# Interface substitutions in a minibinder against a nuclear transport factor 2 family protein

A glycine on the face of a helix distinguishes this site on a nuclear transport factor 2 family protein from Flavobacteriales. Having no side chain, it leaves the backbone exposed among hydrophobic and charged neighbours. All structures and binding effects described here are computed predictions, not laboratory measurements.

Target sequence: MAPKEVVLAYAEALGKGDIPTAFSFFSPEAKWHQPGAHQFAGIKSGTDEIGKMLGGMMEAAKGTFAIKPNGNIMVNGNFVAMPVRFSGTIDDRKIDMTGIDLFEVSNGKIIGVWLFSENQEVEDTFWGK

Starting minibinder, 86 residues: SEEEERKRKIKRLIKRIEEFLEEVEENRDNKEKLEEIKEVAKEIMKIASDLDLTYIMIIAAAYSNDIELIYANAEKQLEYVRAKLQ

Predicted starting complex, target first:
């Protein structure tokens, strides 16, 4: 599978809430680079840590956290940049922000993800410590 | 021991997920039970969180309106939790 097709299939499965299919596109050693200085920030290594991060985000937002594609996917070799929009509510705090998920794909599997957030200070405040 | 207590809690979580899957199966065509099913999934996710286990699949179940996706996610959550006893 070409890198673009892998990322598109991942995004489709994730958007449906089909987590088993979405996670099947990750290498077991995949690293997710979550930016910032909030409780979920840092490098998550492997699907267990990535799953804890995403699960924690959904739990904190009581199911309101959503990630949607926000523009054309861009490709350079094994790297795929996907514009995203993410939104959610925690108590009286709201986020509705754009960003880029940069994927590195190897042998049909995602081995790395880097999120770039439009406004890191707002995201840090939203997730908190 | 703390390790034996943790294993007992994981075994209890396994039983809860197994019971959940049976309830979902029995109510596949019963949309009136959907919100009740989702509340049970939220109870399960708190147990998994307290055990510091990844629980994204059960969260997807807790907030889904698609009974087939609820079942598929819970089934994979069960598979994951069972692997943690080995």
């Amino acid at each position: 599978m070409a890198p673009k097709e892998v990322v598109l299939a991942y995004a489709e499965a994730l958007g449906k809430g089909d987590i088993p299919t979405a996670f099947s596109f990750f290498s077991p050693e995949a690293k997710w680079h979550q930016p910032g200085a909030h409780q979920f920030a840092g490098i998550k290594s492997g699907t267990d840590e990535i799953g804890k991060m995403l699960g924690g985000m959904m739990e904190a937002a009581k199911g309101t956290f959503a990630i949607k594609p926000n523009g054309n996917i861009m490709v350079n070799g094994n790297f795929v940049a996907m514009p995203v929009r993410f939104s959610g509510t925690i108590d009286d705090r709201k986020i509705d922000m754009t960003g880029i998920d940069l994927f590195e794909v190897s042998n049909g599997k995602i081995i790395g993800v880097w999120l770039f957030s439009e406004n890191q200070e707002v995201e840090d405040t939203f997730w908190g410590k | 021991s703390e390790e034996e207590e943790r294993k007992r809690k994981i075994k209890r979580l396994i039983k809860r997920i197994e019971e959940f899957l049976e309830e979902v199966e029995e109510n596949r065509d019963n949309k009136e039970k959907l919100e009740e099913i989702k509340e049970v999934a939220k109870e399960i996710m708190k147990i998994a969180s307290d055990l510091d286990l990844t629980y994204i699949m059960i969260i997807a179940a807790a907030y889904s309106n698609d009974i087939e996706l609820i079942y598929a996610n819970a089934e994979k959550q069960l598979e994951y939790v069972r692997a943690k006893l080995q």

That glycine is target G55. In the starting design, binder I56 on helix 3 rests against it and against target I19, F23, G51 and L54. The binder's preceding loop reaches target D48, K52 and E59, while its helix 4 passes target G17, D18 and P20. Each design is made from the running best and compared with it.

## Design 1: Y55→F/Y63→E

Y55→F/Y63→E is predicted to impair binding, and the start remains the running best. Binder Y55, in the loop, originally hydrogen bonds to target E59, and Y63 on helix 3 lies against target K62 and G63. The substitutions remove a hydroxyl and exchange a ring for a negative charge. Either could matter, but the variant cannot be placed reliably enough to tell.

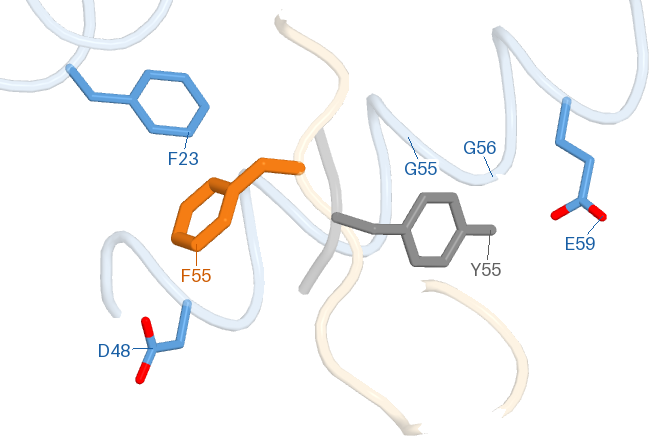
Y55→F is shown near target G55, G56 and E59, with the old side chain gray, the new one orange and target residues blue. Here and below, any dashes link polar atoms that lie close in one sampled model; only those that persist from model to model count as bonds in the text.

## Design 2: I56→H/A72→D

With I56→H/A72→D, the modelled interaction gets weaker, so neither substitution is kept. No dependable binding arrangement emerges. Polar histidine probably suits the hydrophobic surroundings of binder I56 poorly. On helix 4, A72 only grazes target P20, and an aspartate there may be repelled by target D18.

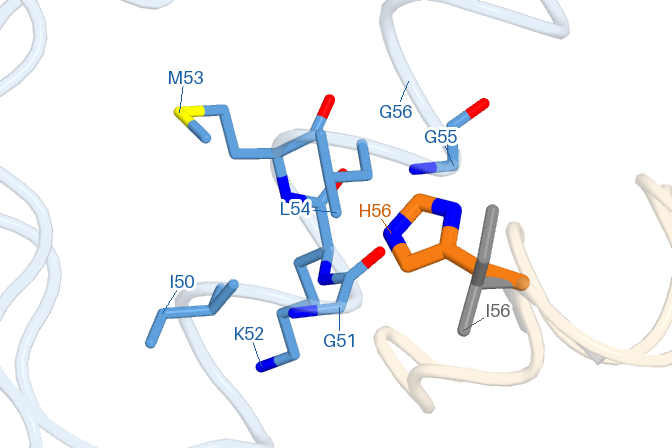
I56→H is shown near target G51, L54 and G55, with the variant laid onto the earlier design's pose.

## Design 3: M57→Y/I59→S

M57→Y/I59→S greatly improves the modelled interface and gives a new running best. Both positions lie on helix 3. Where binder M57 contacts target I19, the tyrosine covers P20 as well. Binder S59 retains the isoleucine's contacts with target G55 and M58 and adds a hydrogen bond to the G55 backbone. A backbone hydrogen bond also forms between binder I56 and target G51. The smaller serine may let the helices approach more closely, although its contribution cannot be separated from the tyrosine's.

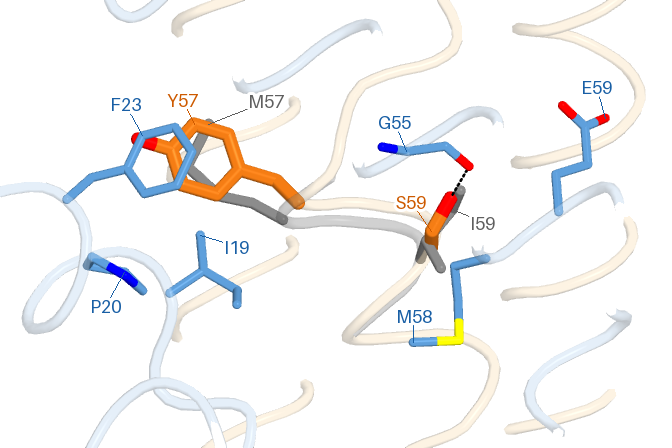
M57→Y/I59→S is shown with target I19, P20, G55 and M58.

## Design 4: L69→V/Y80→F

The L69→V/Y80→F variant is much less likely to bind, by the model, and is set aside. On helix 4, binder L69 rests on target D18, whereas the shorter valine meets target G17. Either ring at binder position 80 only brushes target D48 and K52. Further away, binder D52 loses its salt bridge and backbone hydrogen bond to target K52, suggesting a disturbance that spreads across the interface.

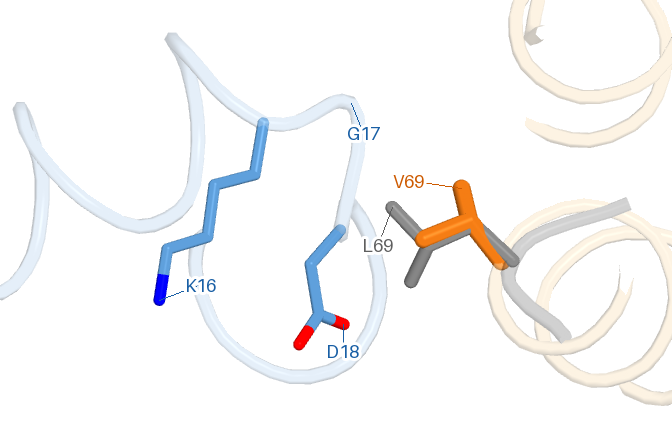
L69→V is shown beside target K16, G17 and D18.

## Design 5: L69→I/N73→M

L69→I/N73→M makes the modelled interaction far weaker, leaving design 3 as the running best. Binder I69 gives up the leucine's contact with target D18 and scarcely reaches target K16. A turn along helix 4, N73 hydrogen bonds to the backbone of target G17 and touches target I19, while methionine lies against target P20 instead. Its side chain cannot donate a hydrogen bond, which may account for part of the loss.

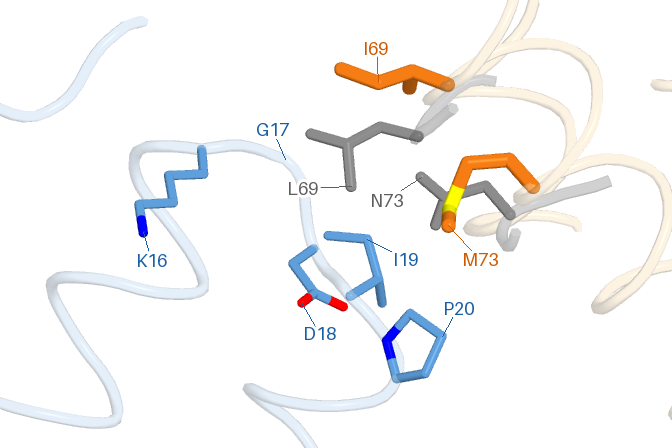
L69→I/N73→M is shown along target K16 through P20.

## Design 6: D52→E/A60→I

After D52→E/A60→I, the modelled interface deteriorates sharply, and the pair is dropped. In the binder loop, E52 preserves the backbone hydrogen bond to target K52 but loses the salt bridge, so an equal charge does not guarantee the same pairing. On helix 3, A60 contacts target I19, and isoleucine extends to target G17 too. Despite that added contact, its bulk may crowd a closely fitting surface.

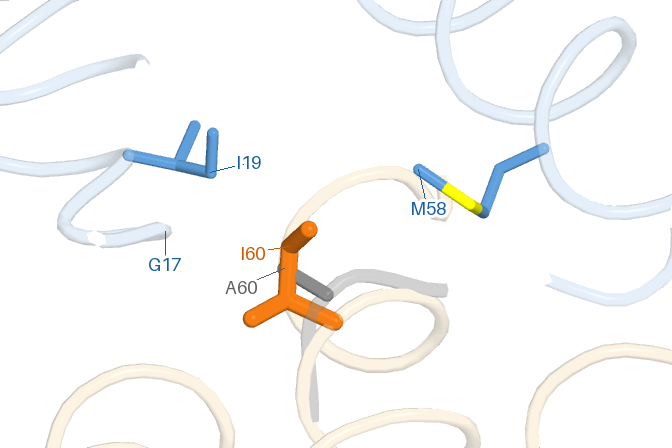
A60→I is shown with target G17, I19 and M58.

## Design 7: M45→F/S59→T

M45→F/S59→T is predicted to impair binding and is not carried forward. On helix 2, phenylalanine contacts target E59 just as methionine does. Binder T59 still touches target G55 and M58 but lacks the serine's hydrogen bond to the G55 backbone, and binder T54 loses contact with that glycine. Threonine's extra methyl group may hinder close approach, though the phenylalanine could also contribute.

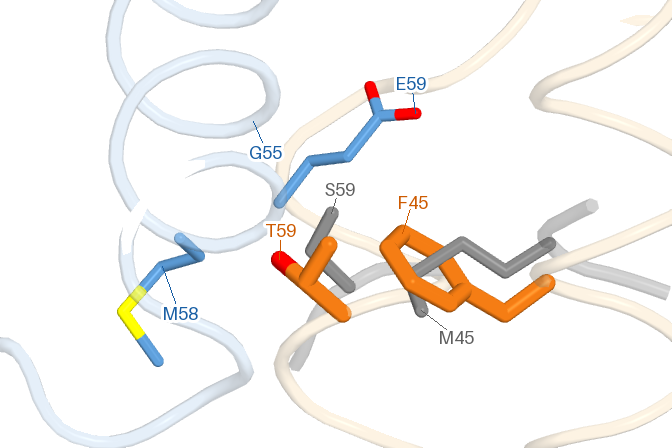
M45→F/S59→T is shown against target G55, M58 and E59.

## Design 8: E23→L/A72→K

With E23→L/A72→K, the modelled interaction gets stronger, and this design becomes the running best. Binder A72 hardly reaches target P20, but lysine lies along target D18 and P20, forms a salt bridge with D18 and hydrogen bonds to target T21. Contacts also shift elsewhere, with binder T54 gaining hydrogen bonds to the backbone of target D48 and K52. Position 23 on helix 1 has no consistent target contact before or after, so the lysine is the likelier contributor, although it is not tested alone.

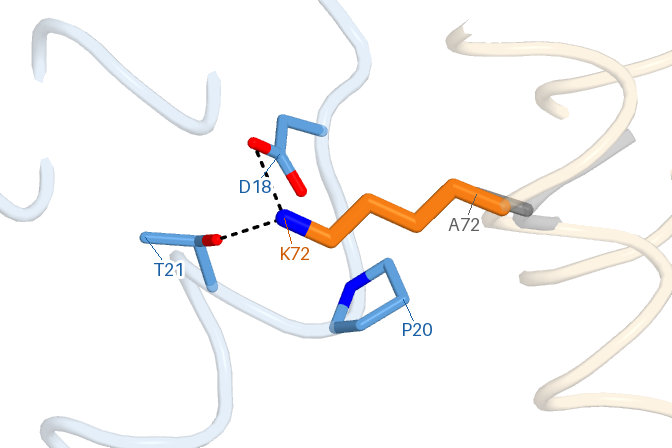
A72→K is shown with target D18, P20 and T21.

## Design 9: I56→N/K76→L

I56→N/K76→L leaves the design far less likely to bind, by the model, and is discarded. Binder I56 nestles among target I19, F23, G51, L54 and G55, whereas asparagine only skims target I19 and M58. The binder adopts a different pose, with position 76 on helix 4 moving from target P20 to K62. Together with design 2, this suggests that a hydrophobic residue at position 56 anchors the binder.

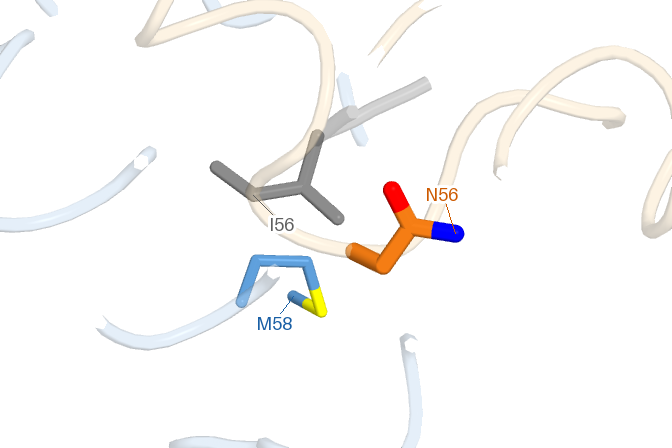
I56→N is shown near target M58, with the old binder laid onto the new pose.

## Design 10: Y57→E/L69→R

Y57→E/L69→R is predicted to impair binding severely, so design 8 stays the running best. There, binder Y57 covers target I19, P20 and F23, of which glutamate retains only I19. Binder R69 forms a salt bridge with target D18 but loses the leucine's contact with target K16, and binder K72 stops packing against D18. A charge on the hydrophobic patch is probably costly, and the arginine may compete with the lysine for one partner.

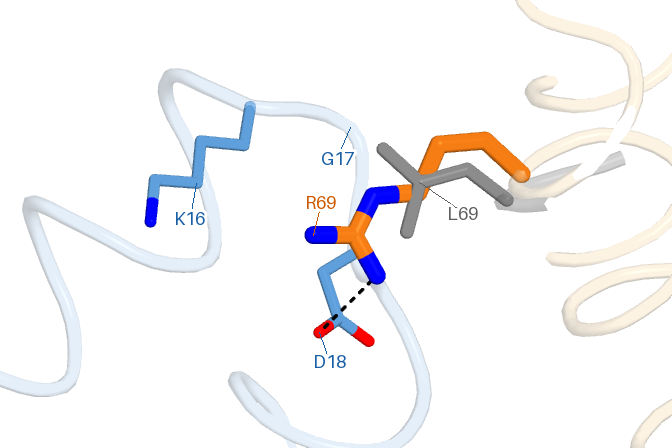
L69→R is shown beside target K16, G17 and D18.

## Design 11: Y63→W/K76→F

Under Y63→W/K76→F, the modelled interface deteriorates markedly, and neither substitution is retained. Binder position 63 still contacts target M58, K62 and G63, and position 76 still meets target P20, so local contacts do not explain the result. The larger rings may shift the binder, since its T54 loses contact with target D48 and its Y55 loses the hydrogen bond to target E59.

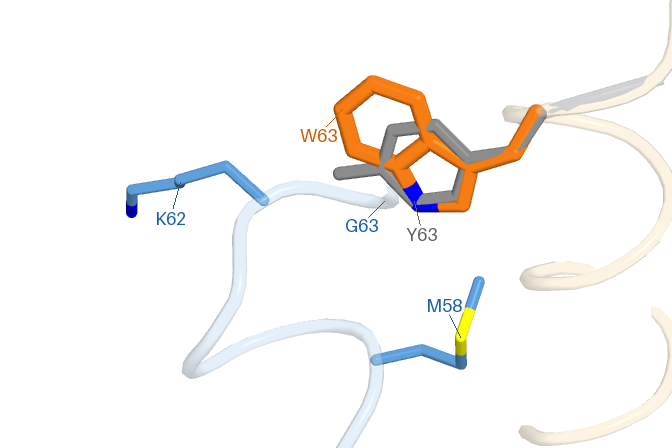
Y63→W is shown with target M58, K62 and G63.

## Design 12: Y55→K/K76→L

Y55→K/K76→L yields a much weaker modelled interaction, and the running best is unchanged. Binder Y55 lies over target G55 and hydrogen bonds to target E59. The variant sits differently, with K55 touching target M58 and bonding to the backbone of target G63, while binder position 76 leaves target P20 for M58 and K62. Losing a flat ring over the glycine may unseat the loop, but K76→L also accompanies the altered pose in design 9 and could share responsibility.

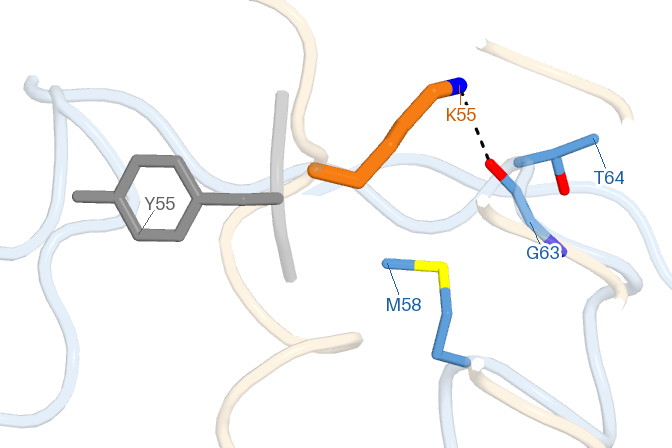
Y55→K is shown near target M58, G63 and T64, with the old binder laid onto the new pose.

## Design 13: S49→K/T54→N

S49→K/T54→N is predicted to improve binding, and both substitutions enter the running best. On helix 2, S49 is at the edge of contact with target E59, whereas the longer lysine lies against it and forms a salt bridge. In the loop, N54 contacts target D48 and G51 without the threonine's hydrogen bonds to the target backbone. The new charge pair plausibly drives the gain, though no design isolates it.

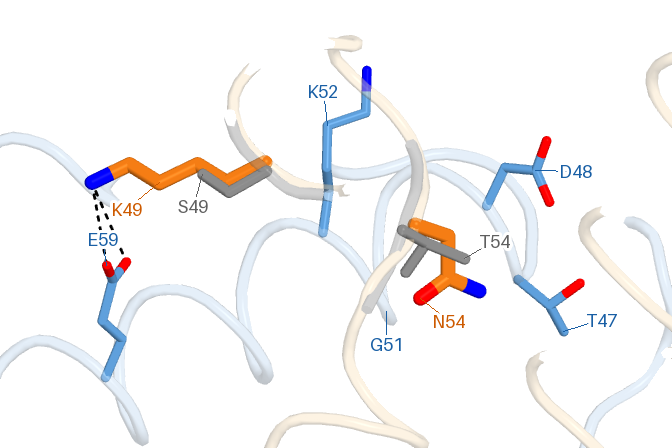
S49→K/T54→N is shown with target D48, G51, K52 and E59.

## Design 14: Y55→F/S59→G

With Y55→F/S59→G, the modelled interaction is essentially unchanged, and design 13 remains the running best. Binder F55 still covers target G55 and E59 but lacks the tyrosine's hydrogen bonds to target G56 and E59. Binder S59 contacts target M58, which glycine hardly reaches. Unless the effects cancel, the ring at position 55 and small size at position 59 seem to matter more than either hydroxyl. This also makes Y63→E the likelier liability in design 1.

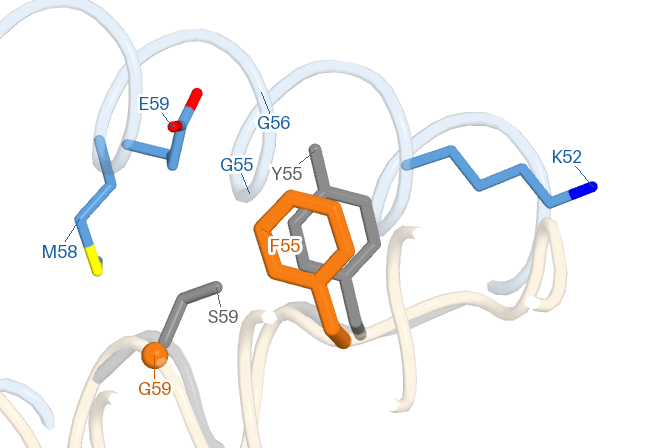
Y55→F/S59→G is shown against target G55, G56, M58 and E59.

## Design 15: K46→F/L53→D

The K46→F/L53→D variant is about as likely to bind as the running best, by the model, and is not adopted. On helix 2, phenylalanine rests on target E59, which the lysine only grazes. In the loop, L53 makes marginal contact with target K52, while aspartate brings a like charge close to target D48. Added packing may offset the repulsion, or both positions may matter little.

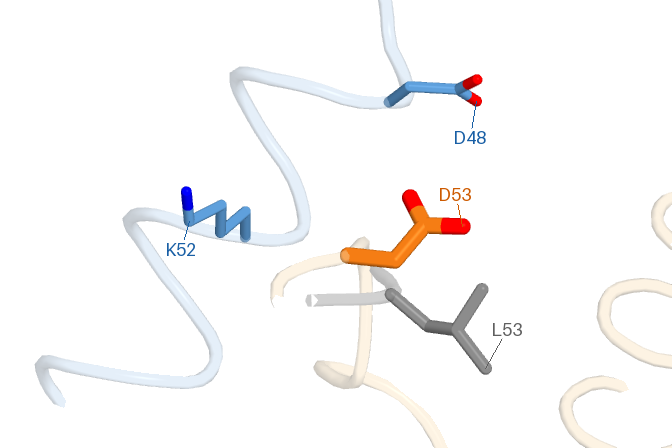
L53→D is shown near target D48 and K52.

## Design 16: N54→A/K76→G

N54→A/K76→G has little effect on predicted binding, so the running best stands. Binder A54 keeps contact with target G51 but not D48, and G76 retains little of the lysine's contact with target P20. Binder N73 gains a hydrogen bond to the backbone of target I19, which may compensate. Neither original side chain appears essential, so losing K76 is unlikely by itself to explain designs 9, 11 and 12.

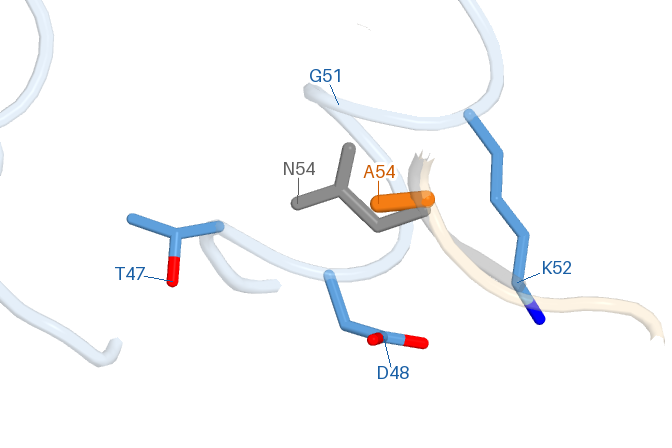
N54→A is shown with target T47, D48, G51 and K52.

## The final design and what the predictions favor

Design 13 is the best overall, with a confidently modelled interface and far stronger predicted binding than the start. It carries E23→L/S49→K/T54→N/M57→Y/I59→S/A72→K.

Final sequence: SEEEERKRKIKRLIKRIEEFLELVEENRDNKEKLEEIKEVAKEIMKIAKDLDLNYIYISAAAYSNDIELIYKNAEKQLEYVRAKLQ

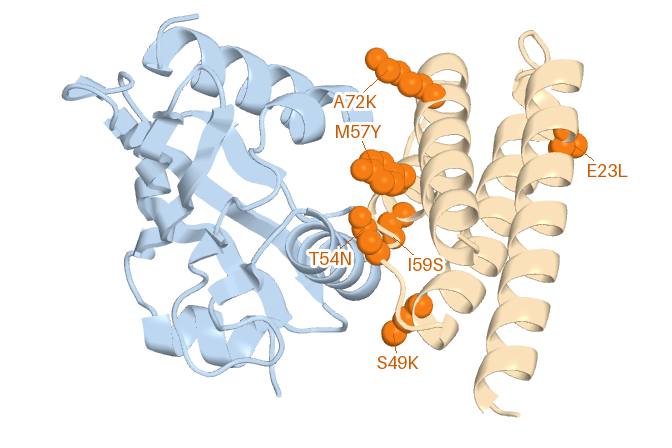
The final complex is shown with the target pale blue, the binder pale orange and side chains that differ from the start as orange spheres.

Because the substitutions come in pairs, preferences at single positions remain inferences. The predictions favor a close-fitting hydrophobic centre, with binder I56 against target I19, F23 and L54, and binder Y57 over target I19 and P20. Around target G55, they favor an aromatic ring at binder position 55 and serine or glycine at position 59. At the rim, they favor lysines at binder positions 49 and 72 that reach target E59 and D18. They also favor retaining binder D52, A60, Y63, L69 and N73, while binder positions 46, 53 and 54 appear more tolerant.

In the binder, the predictions disfavor polar replacements for I56, acids at positions 57, 63 and 72, extra bulk at 59, 60 and 63, and possibly large hydrophobic residues at 76. By the model, this target is best served by small residues where the backbones approach, nonpolar cover over its hydrophobic patch, and complementary charges of the right reach at the edges.